# Nanobody substitutions against a Bifidobacterium toxin

The starting design, a 120-residue nanobody (VHH), sat against a helix of a Bifidobacterium toxin, with CDR2 reaching the adjacent strands and the framework meeting a loop. All structures and outcomes here were computed, and none was measured.

Target: MRFAPSAFRHGYTRQEAIYAIAHSVGDDQQGDDPEVRIYVGHPRAGSLDDDWLEVGCRERTHEVVIFHVMRLSDNWSYLLCQDREEKS

Starting design: QVQLQESGGGLVQPGGSLRLSCAASGSIFEIMFMGWYRQDPGKGRELVALISVKRKPIYAGSVKGRFTISRDNAKNTVYLEMSSLKPEDTAVYYCNAIVMDDDEDYGDFWGQGTQVTVSS

In silico complex, binder last:
């Protein structure tokens, strides 16, 4: 698992991104690109209820690259409800 | 300090199956990710599969549909069920874990590797 320079543009840390993916409550493909997935999760244990990150990962044939970490946008806020439907 | 112990590698015929195991021990508050990379001689390590606490596994495209990763949180152990094995799956398989310790510091740990050989 690797970080592109663009992952740090908004001042979030490697640890915040890893936590958000590992504990994500939703994820989806970005448009029709099967290599790009957006994860939504909290940046740490004990986060405020509204403290959400969106994390972009490029899941390539031989690597996973985190390229995007920022405050959750409206475009991806639907992922906040996904966890109930996909947990098994 | 975290130690990863792989097991389950070996020699198998094309179309066969193997199960790899990796047990983590040491100073572990939470395992964020565990998974498998593999390496051919003279090449870099490539992703095979990763699994986290709450998310669906991530697979390399070349193994999707043939390999299944799972984890036993009570044992801090990850498994890789490999089926429909091909000669191109021959490699040293390395367990990897991203671990948060009791001080909330993150570490990236690797096992010593287990050989998988797919050959007639």
């Amino acid at each position: 698992m690797r970080f592109a320079p663009s992952a740090f543009r908004h001042g979030y840390t490697r640890q915040e991104a890893i936590y958000a993916i590992a504990h994500s409550v939703g994820d989806d493909q970005q448009g029709d690109d099967p290599e790009v997935r957006i994860y939504v999760g909290h940046p740490r244990a004990g986060s405020l209820d509204d403290d959400w990150l969106e994390v972009g990962c490029r899941e390539r044939t031989h690597e996973v690259v985190i390229f995007h970490v920022m405050r959750l946008s409206d475009n991806w806020s639907y992922l906040l409800c996904q966890d109930r439907e996909e947990k098994s | 300090q975290v130690q990863l112990q792989e097991s389950g590698g070996g020699l198998v015929q094309p179309g066969g199956s193997l199960r790899l195991s990796c047990a983590a021990s040491g100073s572990i508050f939470e395992i964020m990710f565990m998974g498998w990379y593999r390496q051919d001689p003279g090449k870099g390590r490539e992703l095979v599969a990763l699994i986290s606490v709450k998310r669906k596994p991530i697979y390399a495209g070349s193994v999707k549909g043939r390999f299944t990763i799972s984890r036993d949180n009570a044992k801090n152990t990850v498994y890789l069920e490999m089926s429909s094995l091909k000669p191109e799956d021959t490699a040293v398989y390395y367990c990897n874990a991203i671990v948060m310790d009791d001080d909330e510091d993150y570490g990236d740990f690797w096992g010593q590797g287990t050989q998988v050989t797919v050959s007639s």

Residues are numbered sequentially along each chain, without an antibody scheme. Binder Met32, Phe33, Ile98 and Tyr106 covered the target helix around Ile18, while binder Glu46 and Leu47 held target His62. Each variant was made from, and compared with, the best design so far, called the template.

## I58A

Binder Ile58, in CDR2, lay against target Glu59 and Val64. Shortening it to alanine was predicted to destabilize the complex. Ala58 kept no lasting contact, probably because a methyl group could not reach the strands.

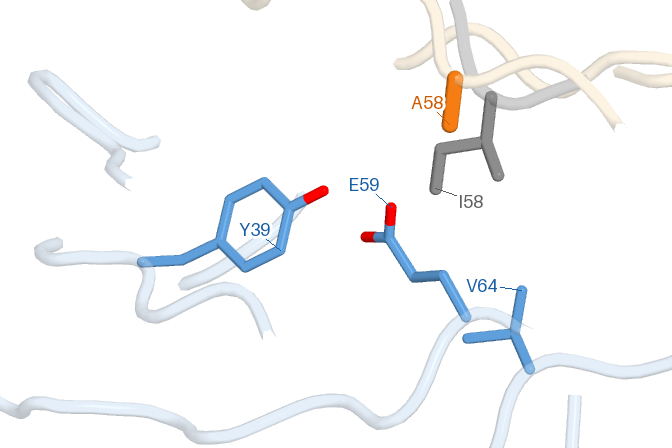
I58A beside target Tyr39, Glu59 and Val64, with the old side chain gray, the new one orange and target residues blue. Each close-up shows one of several predicted models, with close polar atoms joined by dashes; some don't hold up in repeat predictions, and the text doesn't count them.

## L50K and R55L

In CDR2, Leu50 grazed target Met1 and Val64, while Arg55 hydrogen-bonded to Ser24, rested on Tyr39 and formed a salt bridge with Asp27. The variant was expected to be a much weaker binder. It had no reliable pose. Either placing a charge near nonpolar residues or removing the salt bridge could have been responsible.

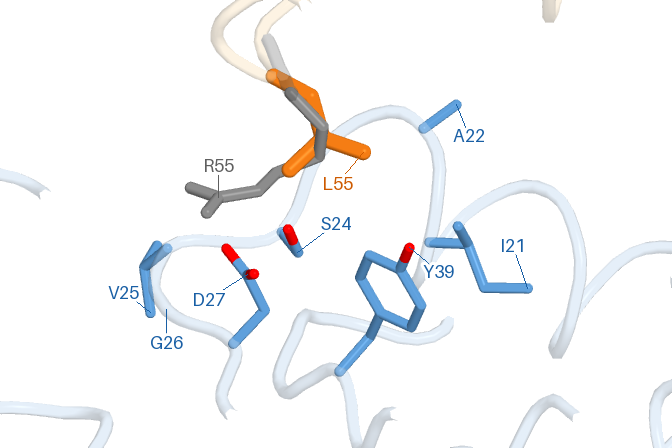
R55L with target Ser24, Asp27 and Tyr39.

## L50Y

Here only Leu50, at the edge of target Met1 and Val64, changed. Tyrosine was expected to reduce affinity. It found no steady partner, and binder Glu46 lost its hydrogen bond to target His62, suggesting that the larger ring fitted poorly.

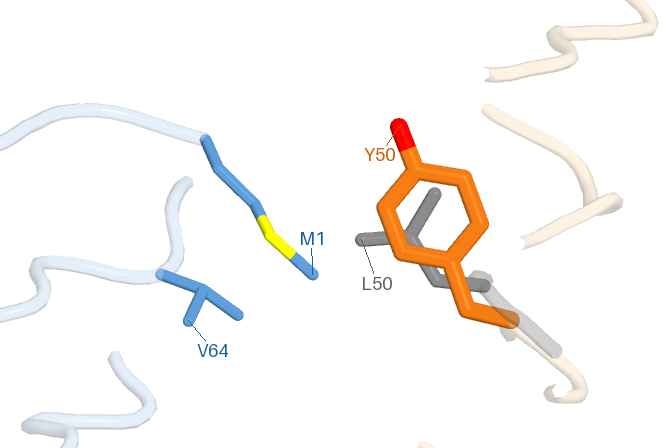
L50Y near target Met1 and Val64.

## M32L

Met32, in CDR1, covered target Ile18, Tyr19 and Ala22. Leucine was predicted to stabilize the complex greatly, and this variant became the template. Leu32 touched the same residues, while binder Tyr106 gained a hydrogen bond to the backbone of target Gln15 and binder Ile98 left target Ile18. A branched, less flexible side chain may have fitted the helix more snugly.

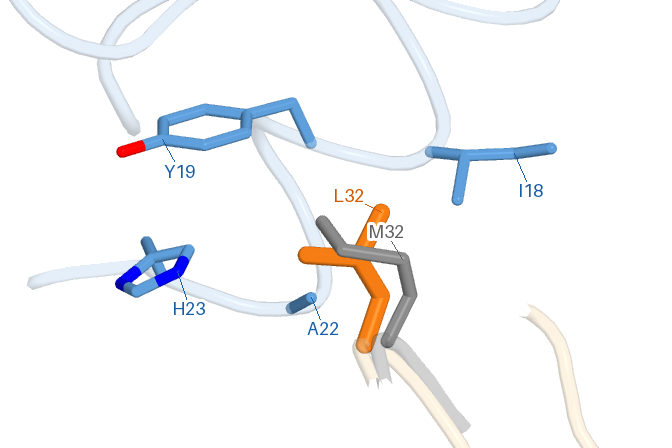
M32L against target Ile18, Tyr19 and Ala22.

## F33Q and L50I

Phe33, in CDR1, nestled among target Met1, Ile18, Ile21 and Ala22, and Leu50 now leaned on Met1. Together the substitutions were expected to reduce affinity sharply. The variant could not be placed with confidence. A polar amide would plausibly suit this hydrophobic patch poorly, although F33Q was not tested alone.

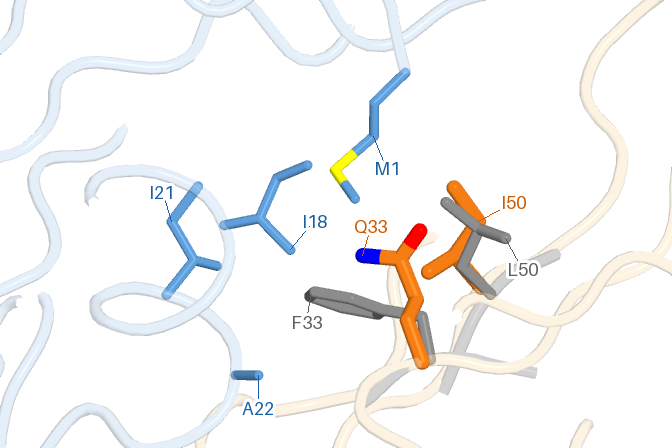
F33Q and L50I laid onto the template's pose, with target Met1, Ile18, Ile21 and Ala22.

## V53I and I58M

Within CDR2, Val53 touched target Ala22 and His23, and Ile58 touched Glu59. The variant was expected to be a stronger binder and became the template, retaining Leu32. Ile53 rested on His23, Met58 reached Tyr39 and Val64, and binder Met100 gained contact with target Tyr19. Methionine's length may have helped it span the strands, but the credit belonged to the pair.

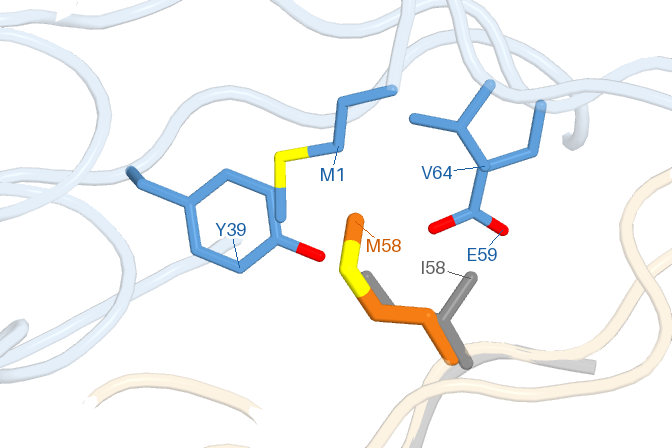
I58M among target Met1, Tyr39, Glu59 and Val64.

## E30N

Glu30, in CDR1, hydrogen-bonded to target His23. With asparagine there, the complex was predicted to be destabilized. The shorter, neutral side chain lost that contact, and Tyr106 lost its bond to target Gln15. New contacts from binder Ser52 to the Ala22 backbone and from Met100 to Gln15 apparently did not compensate.

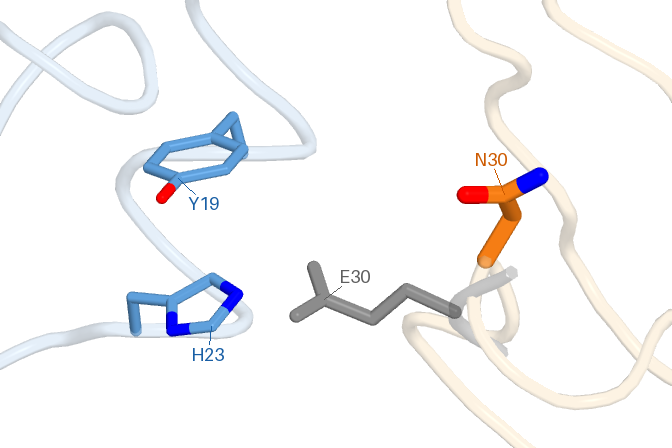
E30N near target Tyr19 and His23.

## L50F and E104A

Leu50 contacted target Met1, while Glu104, in CDR3, only brushed Gln15, Arg44 and Ala45. A large reduction in affinity was expected. Phe50 still met Met1 and Ala104 had no steady partner, so the contacts did not explain the size of the loss. Crowding by the ring or lost attraction to Arg44 might have contributed.

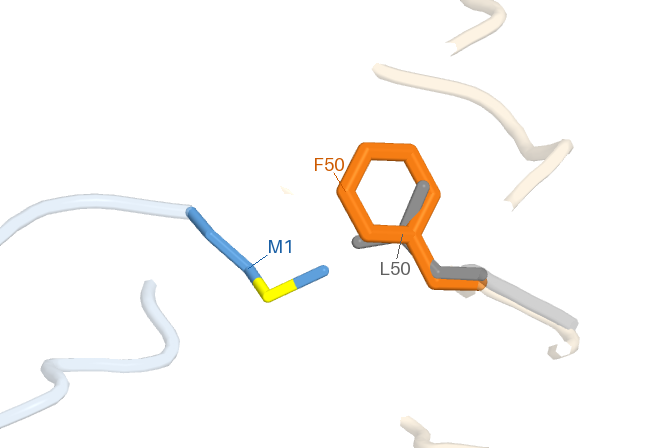
L50F beside target Met1.

## L50I and S52G

In CDR2, Leu50 and Ser52 sat against target Met1 and Ala22, respectively. This pair was predicted to destabilize the complex. Ile50 kept Met1, but Gly52 lost Ala22 and the pose shifted. Binder Leu32 traded target Tyr19 for Ile18, and binder Lys54 lost its hydrogen bond to the Ser24 backbone. Glycine may have loosened the loop, though its effect was not isolated.

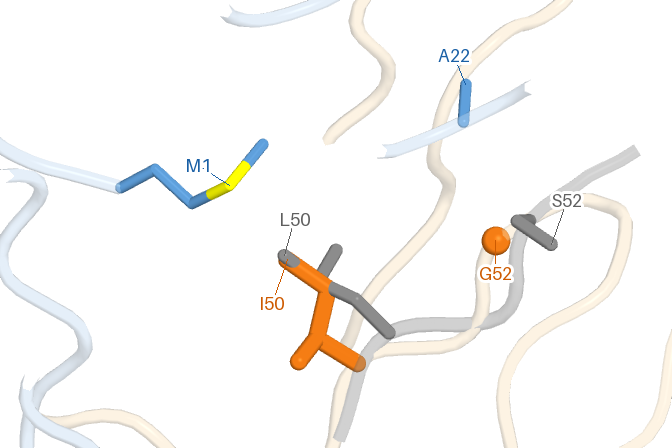
L50I and S52G with target Met1 and Ala22.

## M100D and Y106I

In CDR3, Met100 lay on target Tyr19, and Tyr106 covered Gln15 and Ile18 while bonding to the Gln15 backbone. Affinity was expected to stay about the same, and the template was kept. Asp100 only skimmed Tyr19, and Ile106 covered both residues without the hydrogen bond. Nonpolar coverage therefore seemed more important than that bond.

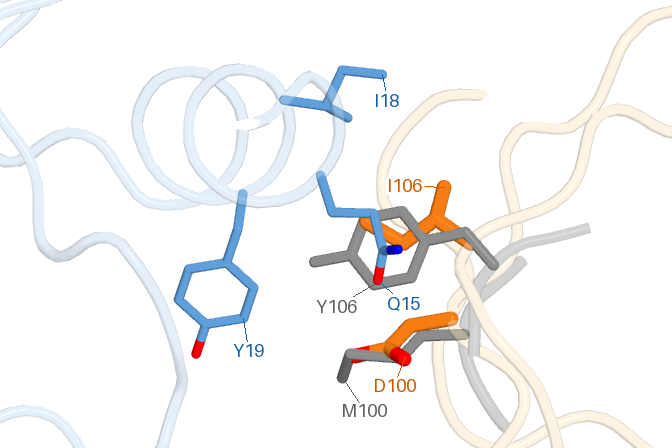
Y106I and M100D along target Gln15, Ile18 and Tyr19.

## K56P and Y106V

Lys56, in CDR2, formed the template's salt bridge with target Asp27, and Tyr106 spanned Gln15 and Ile18. A much weaker binder was expected from this combination. Pro56 made no lasting contact, Val106 reached only Gln15, and the pose moved, breaking the Glu46 bond to target His62. The lost charge, proline's backbone constraint and valine's short reach were all possible causes.

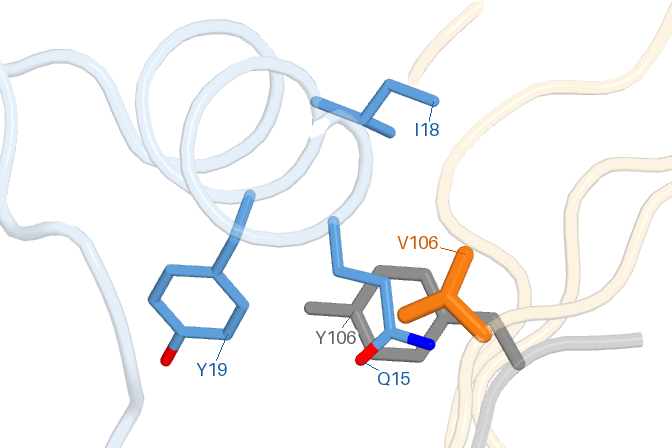
Y106V next to target Gln15, Ile18 and Tyr19.

## L32Y and F33Y

Leu32 now rested on target Tyr19 and Ala22, beside Phe33 on the hydrophobic patch. Two tyrosines were predicted to destabilize the complex severely. No dependable pose emerged. Extra bulk at position 32 and a buried hydroxyl at 33 may each have been hard to accommodate.

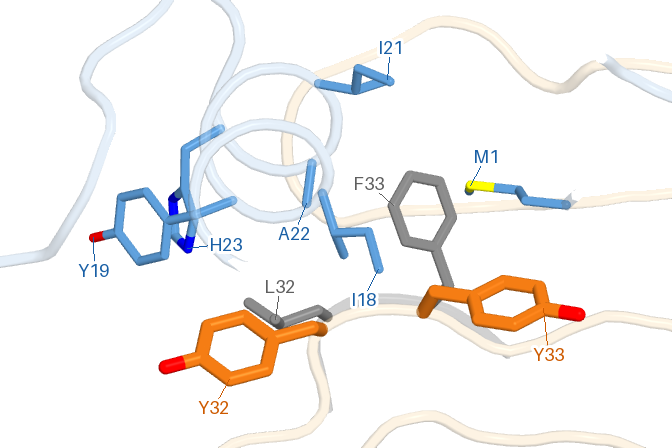
F33Y and L32Y laid onto the template's pose, with target Met1, Ile18, Tyr19, Ile21 and Ala22.

## I53T and Y106A

Ile53 leaned on target His23, and Tyr106 on Gln15 and Ile18. These smaller replacements were expected to reduce affinity greatly. Thr53 just grazed Ala22 and His23, and Ala106 lost Ile18. Binder Arg55 gained a hydrogen bond to target Tyr39, but Lys54 and Lys56 lost their links to target Ser24 and Asp27. Thinner packing at both ends of the helix was a plausible cause.

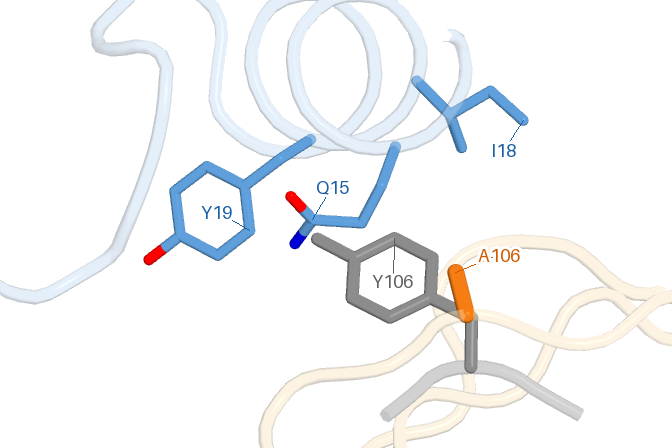
Y106A facing target Gln15, Ile18 and Tyr19.

## S52T

Ser52 touched target Ala22. Threonine was predicted to leave the complex about as stable, so the template stayed. Thr52 kept that contact, suggesting room for an extra methyl group. Met100 left target Tyr19 and Tyr106 lost its hydrogen bond, again at little apparent cost.

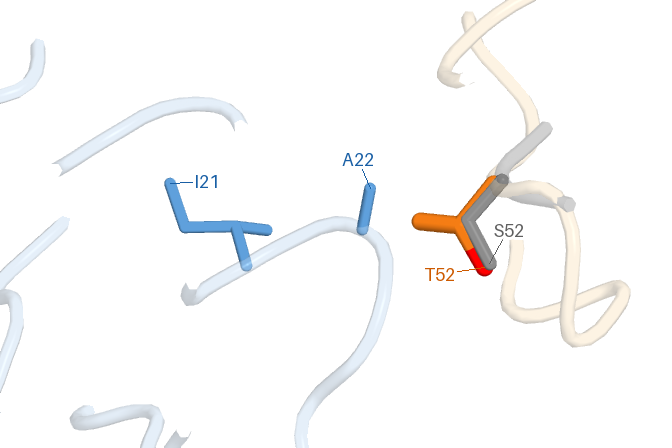
S52T beside target Ile21 and Ala22.

## L32Y and K54R

Leu32 covered target Tyr19 and Ala22, while Lys54, in CDR2, lay on His23 and bonded to the Ser24 backbone. The variant was expected to be a far weaker binder. Arg54 preserved both interactions and Tyr32 added Ile18, so the contacts offered little explanation. Both variants containing Tyr32 fared badly, hinting that the ring was too large, but neither isolated it.

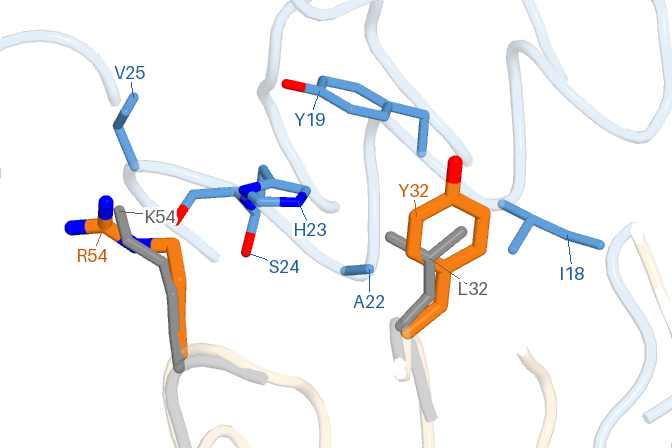
K54R and L32Y with target Ile18, Tyr19, Ala22, His23 and Ser24.

## M58I and Y106T

Met58 spanned target Tyr39 and Val64, and Tyr106 covered Gln15 and Ile18. Substituting both was predicted to destabilize the complex substantially. Ile58 exchanged Tyr39 for Glu59, Thr106 retained only Gln15, and the pose shifted, taking binder Ile53 off target His23. Shorter side chains at two separate sites probably anchored the nanobody less well.

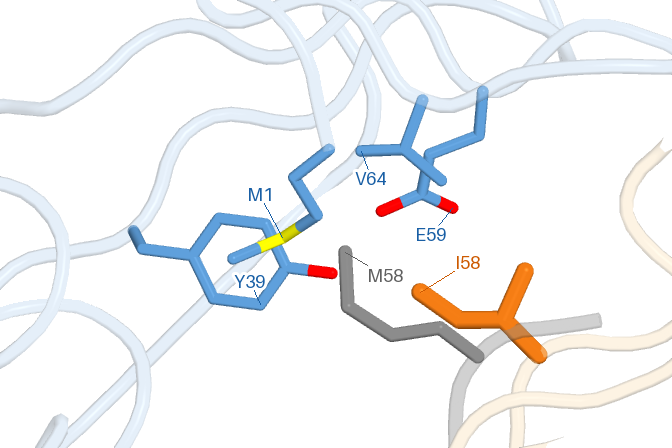
M58I near target Met1, Tyr39, Glu59 and Val64.

## The resulting design

The best design carried M32L, V53I and I58M. It had a confidently predicted interface and was expected to be a much stronger binder than the start.

Final design: QVQLQESGGGLVQPGGSLRLSCAASGSIFEILFMGWYRQDPGKGRELVALISIKRKPMYAGSVKGRFTISRDNAKNTVYLEMSSLKPEDTAVYYCNAIVMDDDEDYGDFWGQGTQVTVSS

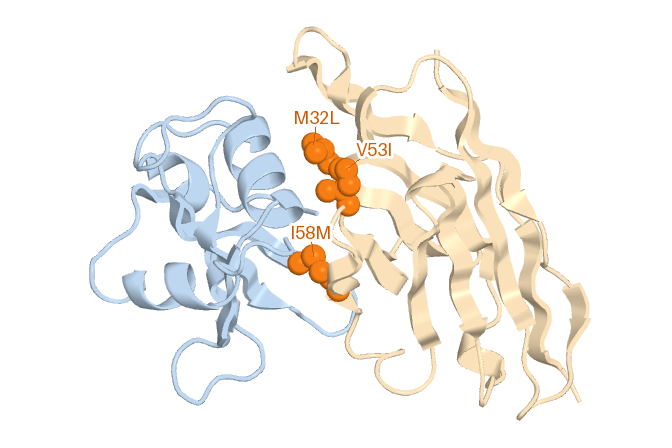
The final complex, with the target pale blue, the binder pale orange and the side chains that differ from the start as orange spheres.

## What the target wants

The predictions favored nonpolar coverage of the target helix. Leucine at binder position 32 gave the clearest gain, next to Phe33 on the patch around target Met1 and Ile21. Position 106 appeared to need enough reach to cover target Ile18, as tyrosine and isoleucine did. Valine, alanine and threonine fell short, though always alongside another substitution. In CDR2, the favored combination was Ile53 on target His23 and Met58 across Tyr39 and Val64, with leucine at 50 and serine or threonine at 52.

Polar contacts surrounded this core: binder Glu30 with target His23, Lys54 with Ser24, Lys56 with Asp27, and the framework with the loop from Arg60 to His62. The Met100 contact and the Tyr106 hydrogen bond appeared dispensable.

The predictions argued against alanine at 58, asparagine at 30 and tyrosine at 50. On the less direct evidence of paired substitutions, they also disfavored tyrosine at 32, polar groups at 33, glycine at 52 and removing the positive charge that faces target Asp27.